# Side-chain replacements in a nanobody against a YodL-like protein

A phenylalanine on a helix of the target, a YodL-like protein from Bacillaceae, marked this site, forming a hydrophobic patch with a nearby leucine and tryptophan. All structures and binding outcomes described here came from computational prediction rather than measurement.

Target sequence: MLKELVGKRKKRFDVTLYQTPVFSQKKGYQEVYRLPVEENNHKECLDNVFKVFNISDCIPNDYGGRYVGTGDIISIEEGRNGQSFYQLQSGGWMKINRIRLR

Starting nanobody: QVQLVESGGALVQPGGSLRLSCAASGFTVSDYAMRWYRQAPGKEREWVAAIAAFSDYTTYEDSVKGRFTISRDDARNTVYLQMNSLKPEDTAVYYCAADRYDGGRVSFGRGGYTHWGQGTQVTVSS

Backbone model:
Amino acid sequence: MLKELVGKRKKRFDVTLYQTPVFSQKKGYQEVYRLPVEENNHKECLDNVFKVFNISDCIPNDYGGRYVGTGDIISIEEGRNGQSFYQLQSGGWMKINRIRLR
Amino acid sequence: QVQLVESGGALVQPGGSLRLSCAASGFTVSDYAMRWYRQAPGKEREWVAAIAAFSDYTTYEDSVKGRFTISRDDARNTVYLQMNSLKPEDTAVYYCAADRYDGGRVSFGRGGYTHWGQGTQVTVSS
């Protein structure tokens, strides 16, 4: 359950989640879900997405992907500020080049 | 054949520390998102912490963030919960959990099958 903090205005991020069809594949990413996220920065946004897709009672009823895990890619879109791509790797979320999204 | 066994629960004073262990057999803990939950008497079970499959990425329920640390020791096939600065509201039975489903796939808007341990009691009392 997410709570909105009083006082400080959070930013709205448009998040897209990508997974390969089979776990451990390195290519063939497909969009599996899109959702808005309100957080203060990308680090908190990525943590929020991990929580949503790893806590059974938070997972959207229409979600058909895997639990978010290593190898998955998330894009964060901030309107005119553009789009950033992150991949969950063994050491955490790492910013990556869009071309990894094949 | 899958088994999770929690240990390390004890009576401790406020401000104290404990380390819980969750020994797994029948599967490899690094292949699953591993979680800690807790349940106080008369309350619903609540999520506490999680560690991602194939990653050192961790996340926490807000009330324990900064005090609790989940970790995994692949050589011992064991998940830990280090609990520091314990408070009376942390009193609960703590459960280790793993969601087993085709490499962690969520189907029909639910997580896969959840495997639970028997739990270990933590009591924080002055």

Numbering ran sequentially along each chain, with no antibody scheme. The nanobody's CDR2 loop covered that patch, target F50, L88 and W93, while CDR3 lay along target G65 to Y67. Each mutant was compared with the parent sequence, meaning the best nanobody up to that point.

## S to H at position 55

In CDR2, S55 hydrogen-bonded to the backbone of target Q89. Here is what histidine did: it sharply lowered predicted affinity. No reliable binding arrangement emerged, perhaps because a ring could not fit where the small hydroxyl had approached the target's main chain.

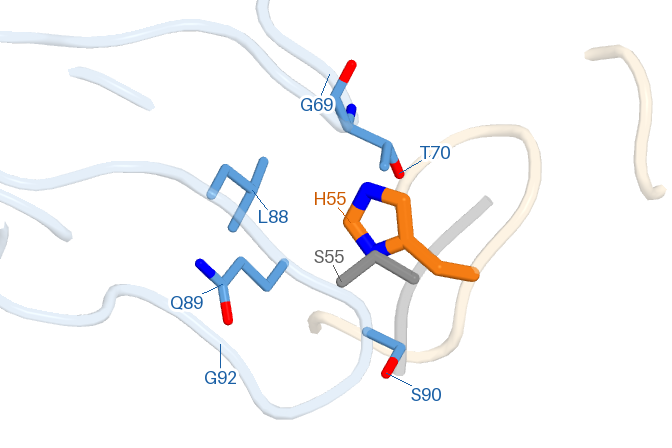
S to H at position 55, with the old side chain gray, the new one orange, and target residues including T70, Q89 and S90 blue. Dashes in these pictures mark polar contacts in a single prediction; the text counts only contacts that most of the models share.

## A to M at position 52

The methyl group of A52, in CDR2, rested against target F50. Predicted binding after replacement with methionine: greatly reduced. The complex could not be modelled with confidence. Methionine often suits aromatic neighbors, so its length was the likelier problem.

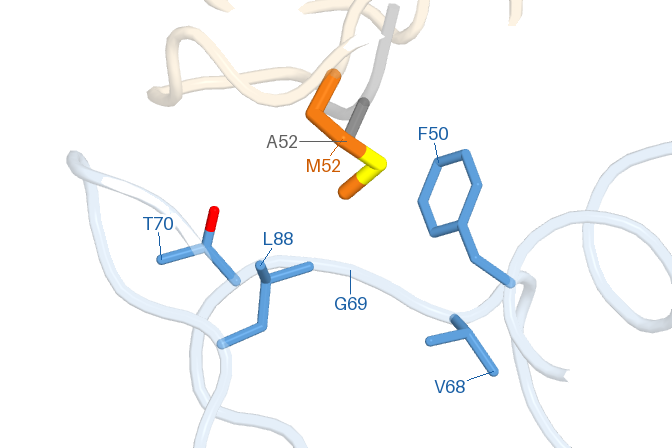
A to M at position 52, beside target F50, V68 and L88.

## T to E at position 59

T59 of CDR2 hydrogen-bonded to target D47 and lay against target F50 and K51. Glutamate was strongly unfavorable for predicted binding. The nanobody's placement became uncertain, plausibly because a hydrogen-bond donor had given way to a negative charge that repelled the aspartate.

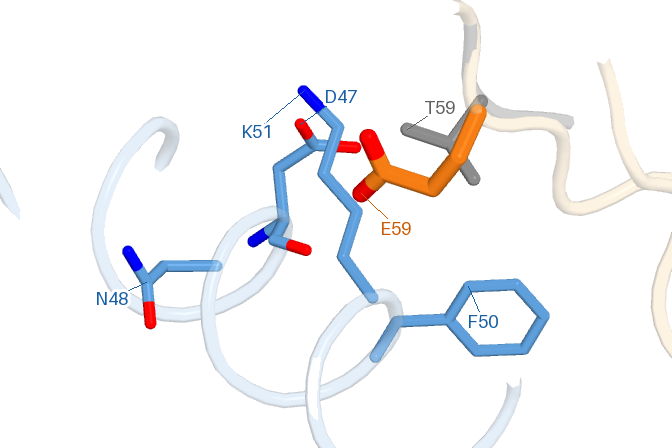
T to E at position 59, laid onto the parent's pose near target D47, F50 and K51.

## S to E at position 55

Glutamate replaced the serine that bonded to the backbone of target Q89. It lowered computed affinity steeply, and no dependable pose was found. The longer side chain probably crowded the site, and its carboxylate could not donate a hydrogen bond.

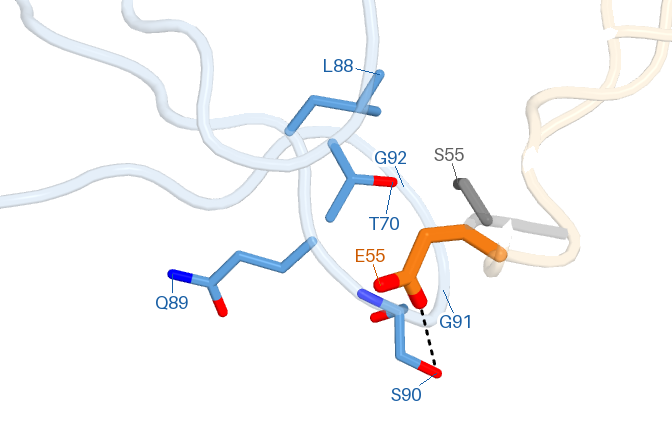
S to E at position 55, with target T70 and L88 through G92.

## S to W at position 55

The same serine, with its link to target Q89, was exchanged for tryptophan. Modelled binding afterward was far weaker. There was no trustworthy complex to inspect, but the bulky indole seemed likely to collide with the target.

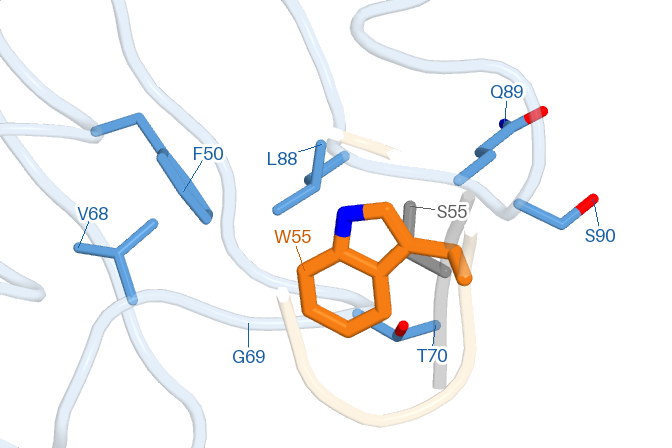
S to W at position 55, among target F50, T70, Q89 and S90.

## F to R at position 54

F54 of CDR2 leaned on target F23 and T70, and its backbone hydrogen-bonded to the latter. Arginine was about neutral for predicted binding and was not kept.

R54 preserved the backbone bond and the contact with target F23, while nanobody S55 and Y57 gained packing against target S90 and G92, respectively. Arginine's long side chain apparently stood in for much of the ring.

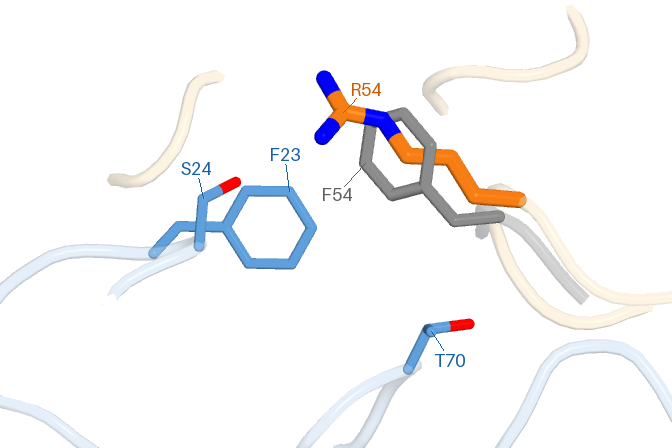
F to R at position 54, next to target F23, S24 and T70.

## G to Y at position 104

In CDR3, G104 shared a backbone hydrogen bond with target Y67. Here is what tyrosine did: it raised predicted affinity, and this mutant became the parent sequence.

Y104 only grazed target G65. Nanobody S55 gained packing against target S90, but nanobody V106 lost its backbone bond to target G65 and its packing against target Y67. These contacts did not readily explain the gain.

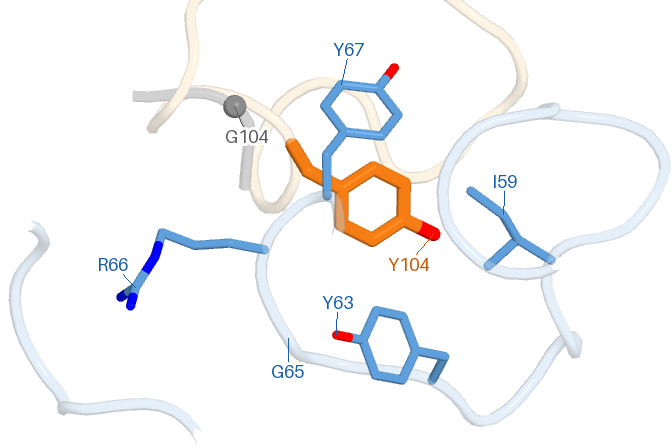
G to Y at position 104, near target G65, R66 and Y67.

## G to V at position 103

G103 of CDR3 had no consistent contact with the target. Predicted binding after replacement with valine: improved. V103 joined Y104 in the parent sequence.

The valine merely brushed target R66 and Y67, but nanobody R105 gained a backbone bond with target G65. Being less flexible than glycine, valine may have steadied a useful loop shape.

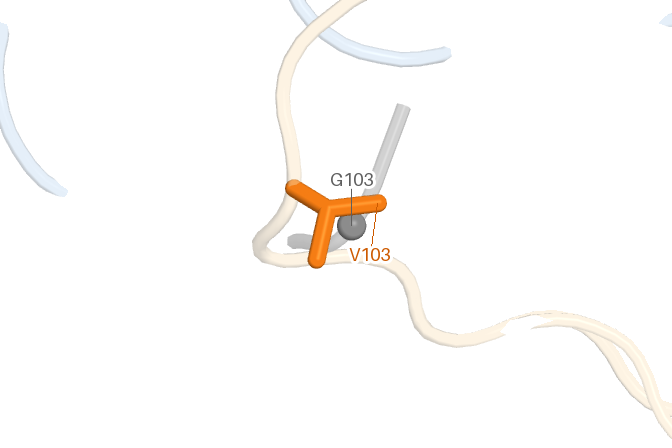
G to V at position 103, with no target residue near enough to be drawn.

## Y to M at position 101

Y101 of CDR3 sat against target F23, G69 and T70. Methionine was favorable for modelled binding and was carried forward with V103 and Y104.

M101 lay against target F23 and Y67. Its flexible, sulfur-containing chain probably fitted these aromatic rings better than a rigid tyrosine could.

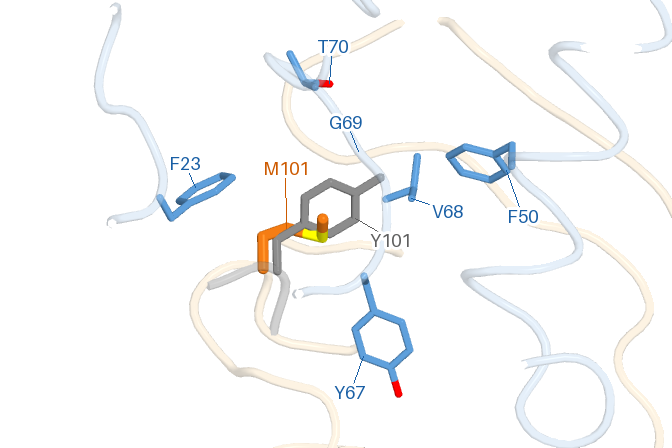
Y to M at position 101, with target F23, Y67, G69 and T70.

## A to T at position 53

A53 of CDR2 hydrogen-bonded through its backbone to target T70. Threonine lowered predicted affinity. The bond survived, but neighboring nanobody F54 lost its packing against target F23, suggesting that the branched side chain had nudged the loop.

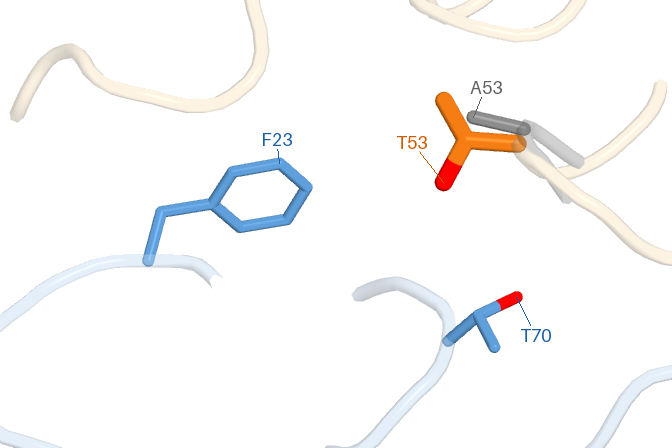
A to T at position 53, beside target F23 and T70.

## R to T at position 105

In this parent, R105 of CDR3 touched target I59, Y63 and G64 and shared a backbone bond with target G65. Expected binding after replacement with threonine: essentially unchanged. Arginine stayed.

T105 kept that bond, added another to the backbone of target G65, and contacted target I59, R66 and Y67. Losses elsewhere may have offset this: nanobody Y104 no longer bonded to target R66, and nanobody F108 lost its packing against target I59 and R66.

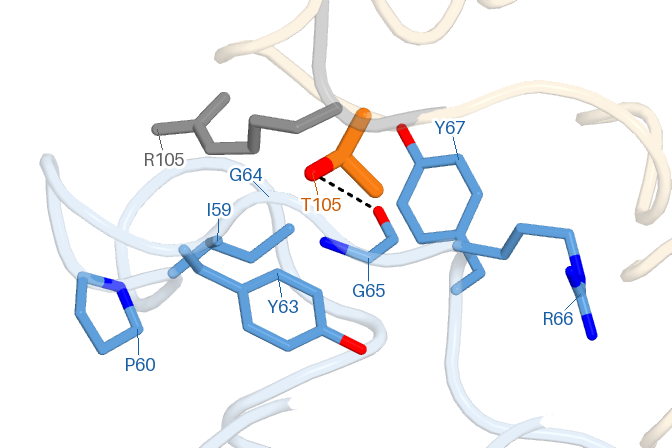
R to T at position 105, near target I59 and Y63 through Y67.

## S to N at position 55

By now S55 hydrogen-bonded to the backbones of target Q89 and S90 and nestled against the latter. Asparagine was highly unfavorable for computed binding.

N55 bonded to target T70 and the Q89 backbone and touched target Q89 and S90, yet nanobody D56 lost its backbone bond with target S90. Even modest extra bulk seemed to pry the main chains apart.

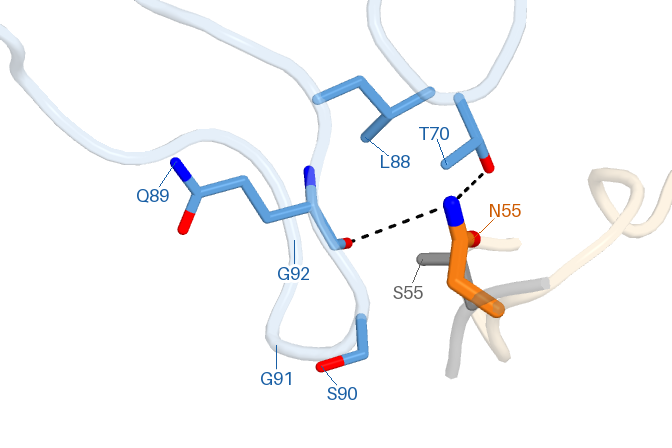
S to N at position 55, with target T70, Q89 and S90.

## F to M at position 108

F108 of CDR3 rested on target I59, R66 and Y67. Methionine left predicted affinity about the same and was not adopted. M108 made no lasting contact with the target, which implied that the ring's packing had contributed little.

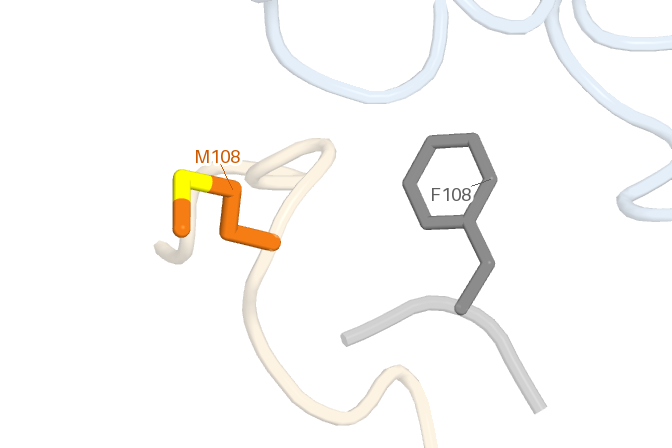
F to M at position 108, with the parent laid onto the new pose and no target residue close enough to draw.

## Y to E at position 57

Y57 of CDR2 hydrogen-bonded to target D47 and pressed against target F50, L88, G92 and W93. Predicted binding after replacement with glutamate: severely reduced. No convincing pose remained. The likely cause was trading a well-packed ring for a negative charge in a hydrophobic patch, next to an aspartate.

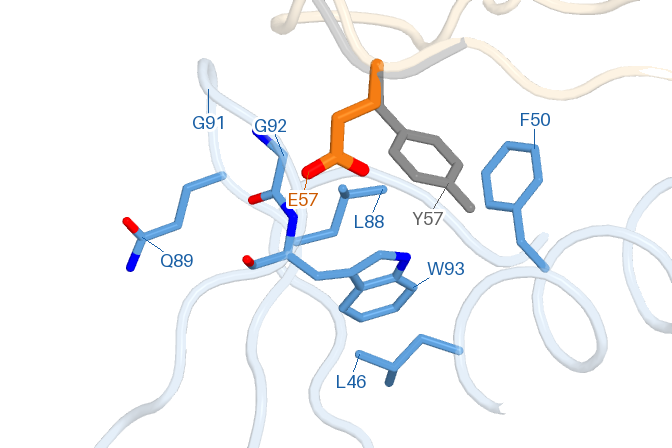
Y to E at position 57, laid onto the parent's pose near target F50, L88 and W93.

## Y to K at position 104

In the current parent, Y104 lay against target G65 and R66 and hydrogen-bonded to target R66 and the P21 backbone. Lysine was roughly neutral for modelled binding, so tyrosine remained. K104 retained only the packing against target G65, suggesting that the ring and its hydrogen bonds were dispensable.

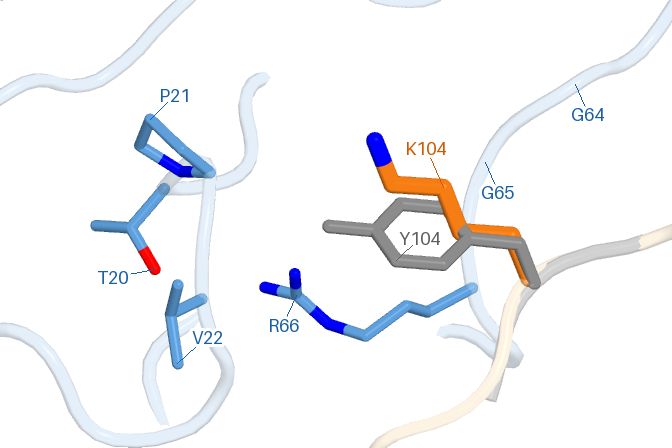
Y to K at position 104, beside target P21, G65 and R66.

## S to G at position 55

Glycine removed the serine side chain that bonded to the backbones of target Q89 and S90. This lowered predicted affinity, though the drop was milder than with the larger replacements. G55 scarcely reached target S90. Presumably glycine paid for the missing hydroxyl while escaping the crowding.

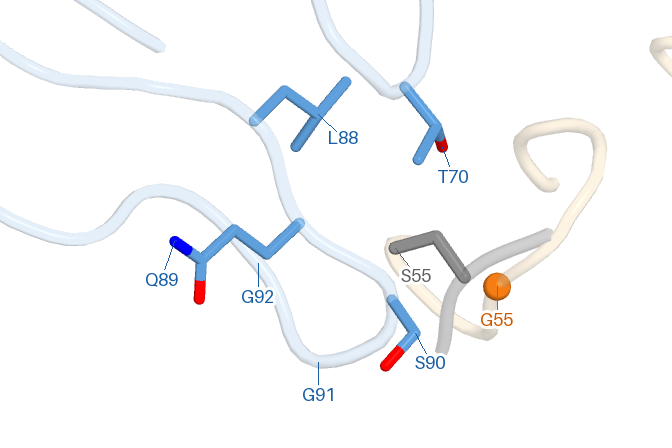
S to G at position 55, near target Q89, S90 and G91.

## The highest-ranked nanobody

The best design combined Y to M at position 101, G to V at position 103 and G to Y at position 104. It ranked far above the start in predicted binding, and its interface was modelled with confidence.

Final sequence: QVQLVESGGALVQPGGSLRLSCAASGFTVSDYAMRWYRQAPGKEREWVAAIAAFSDYTTYEDSVKGRFTISRDDARNTVYLQMNSLKPEDTAVYYCAADRMDVYRVSFGRGGYTHWGQGTQVTVSS

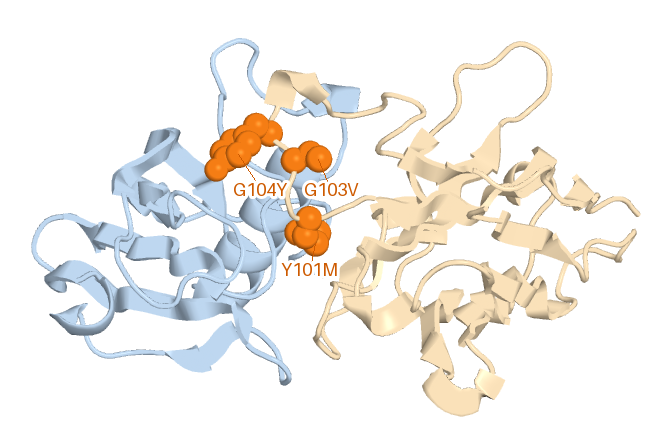
The whole final complex, with the target pale blue, the nanobody pale orange, and side chains differing from the start as orange spheres.

## What this target wanted from a binder

The predictions favored a closely fitted CDR2: alanine at 52 against target F50, alanine at 53, and serine at 55, small yet able to bond to the target backbone. They also favored tyrosine at 57 on the hydrophobic patch and threonine at 59, both hydrogen-bonding to target D47. Extra bulk at 52, 53 or 55, glycine at 55, and glutamate at 57 or 59 were the choices to avoid.

The predicted gains came from CDR3, with flexible, hydrophobic methionine at 101 against target F23 and Y67, valine at 103, and tyrosine or lysine in preference to glycine at 104. Positions 54, 105 and 108 each tolerated the one alternative tried, a reminder that a modelled contact was not always a necessary one.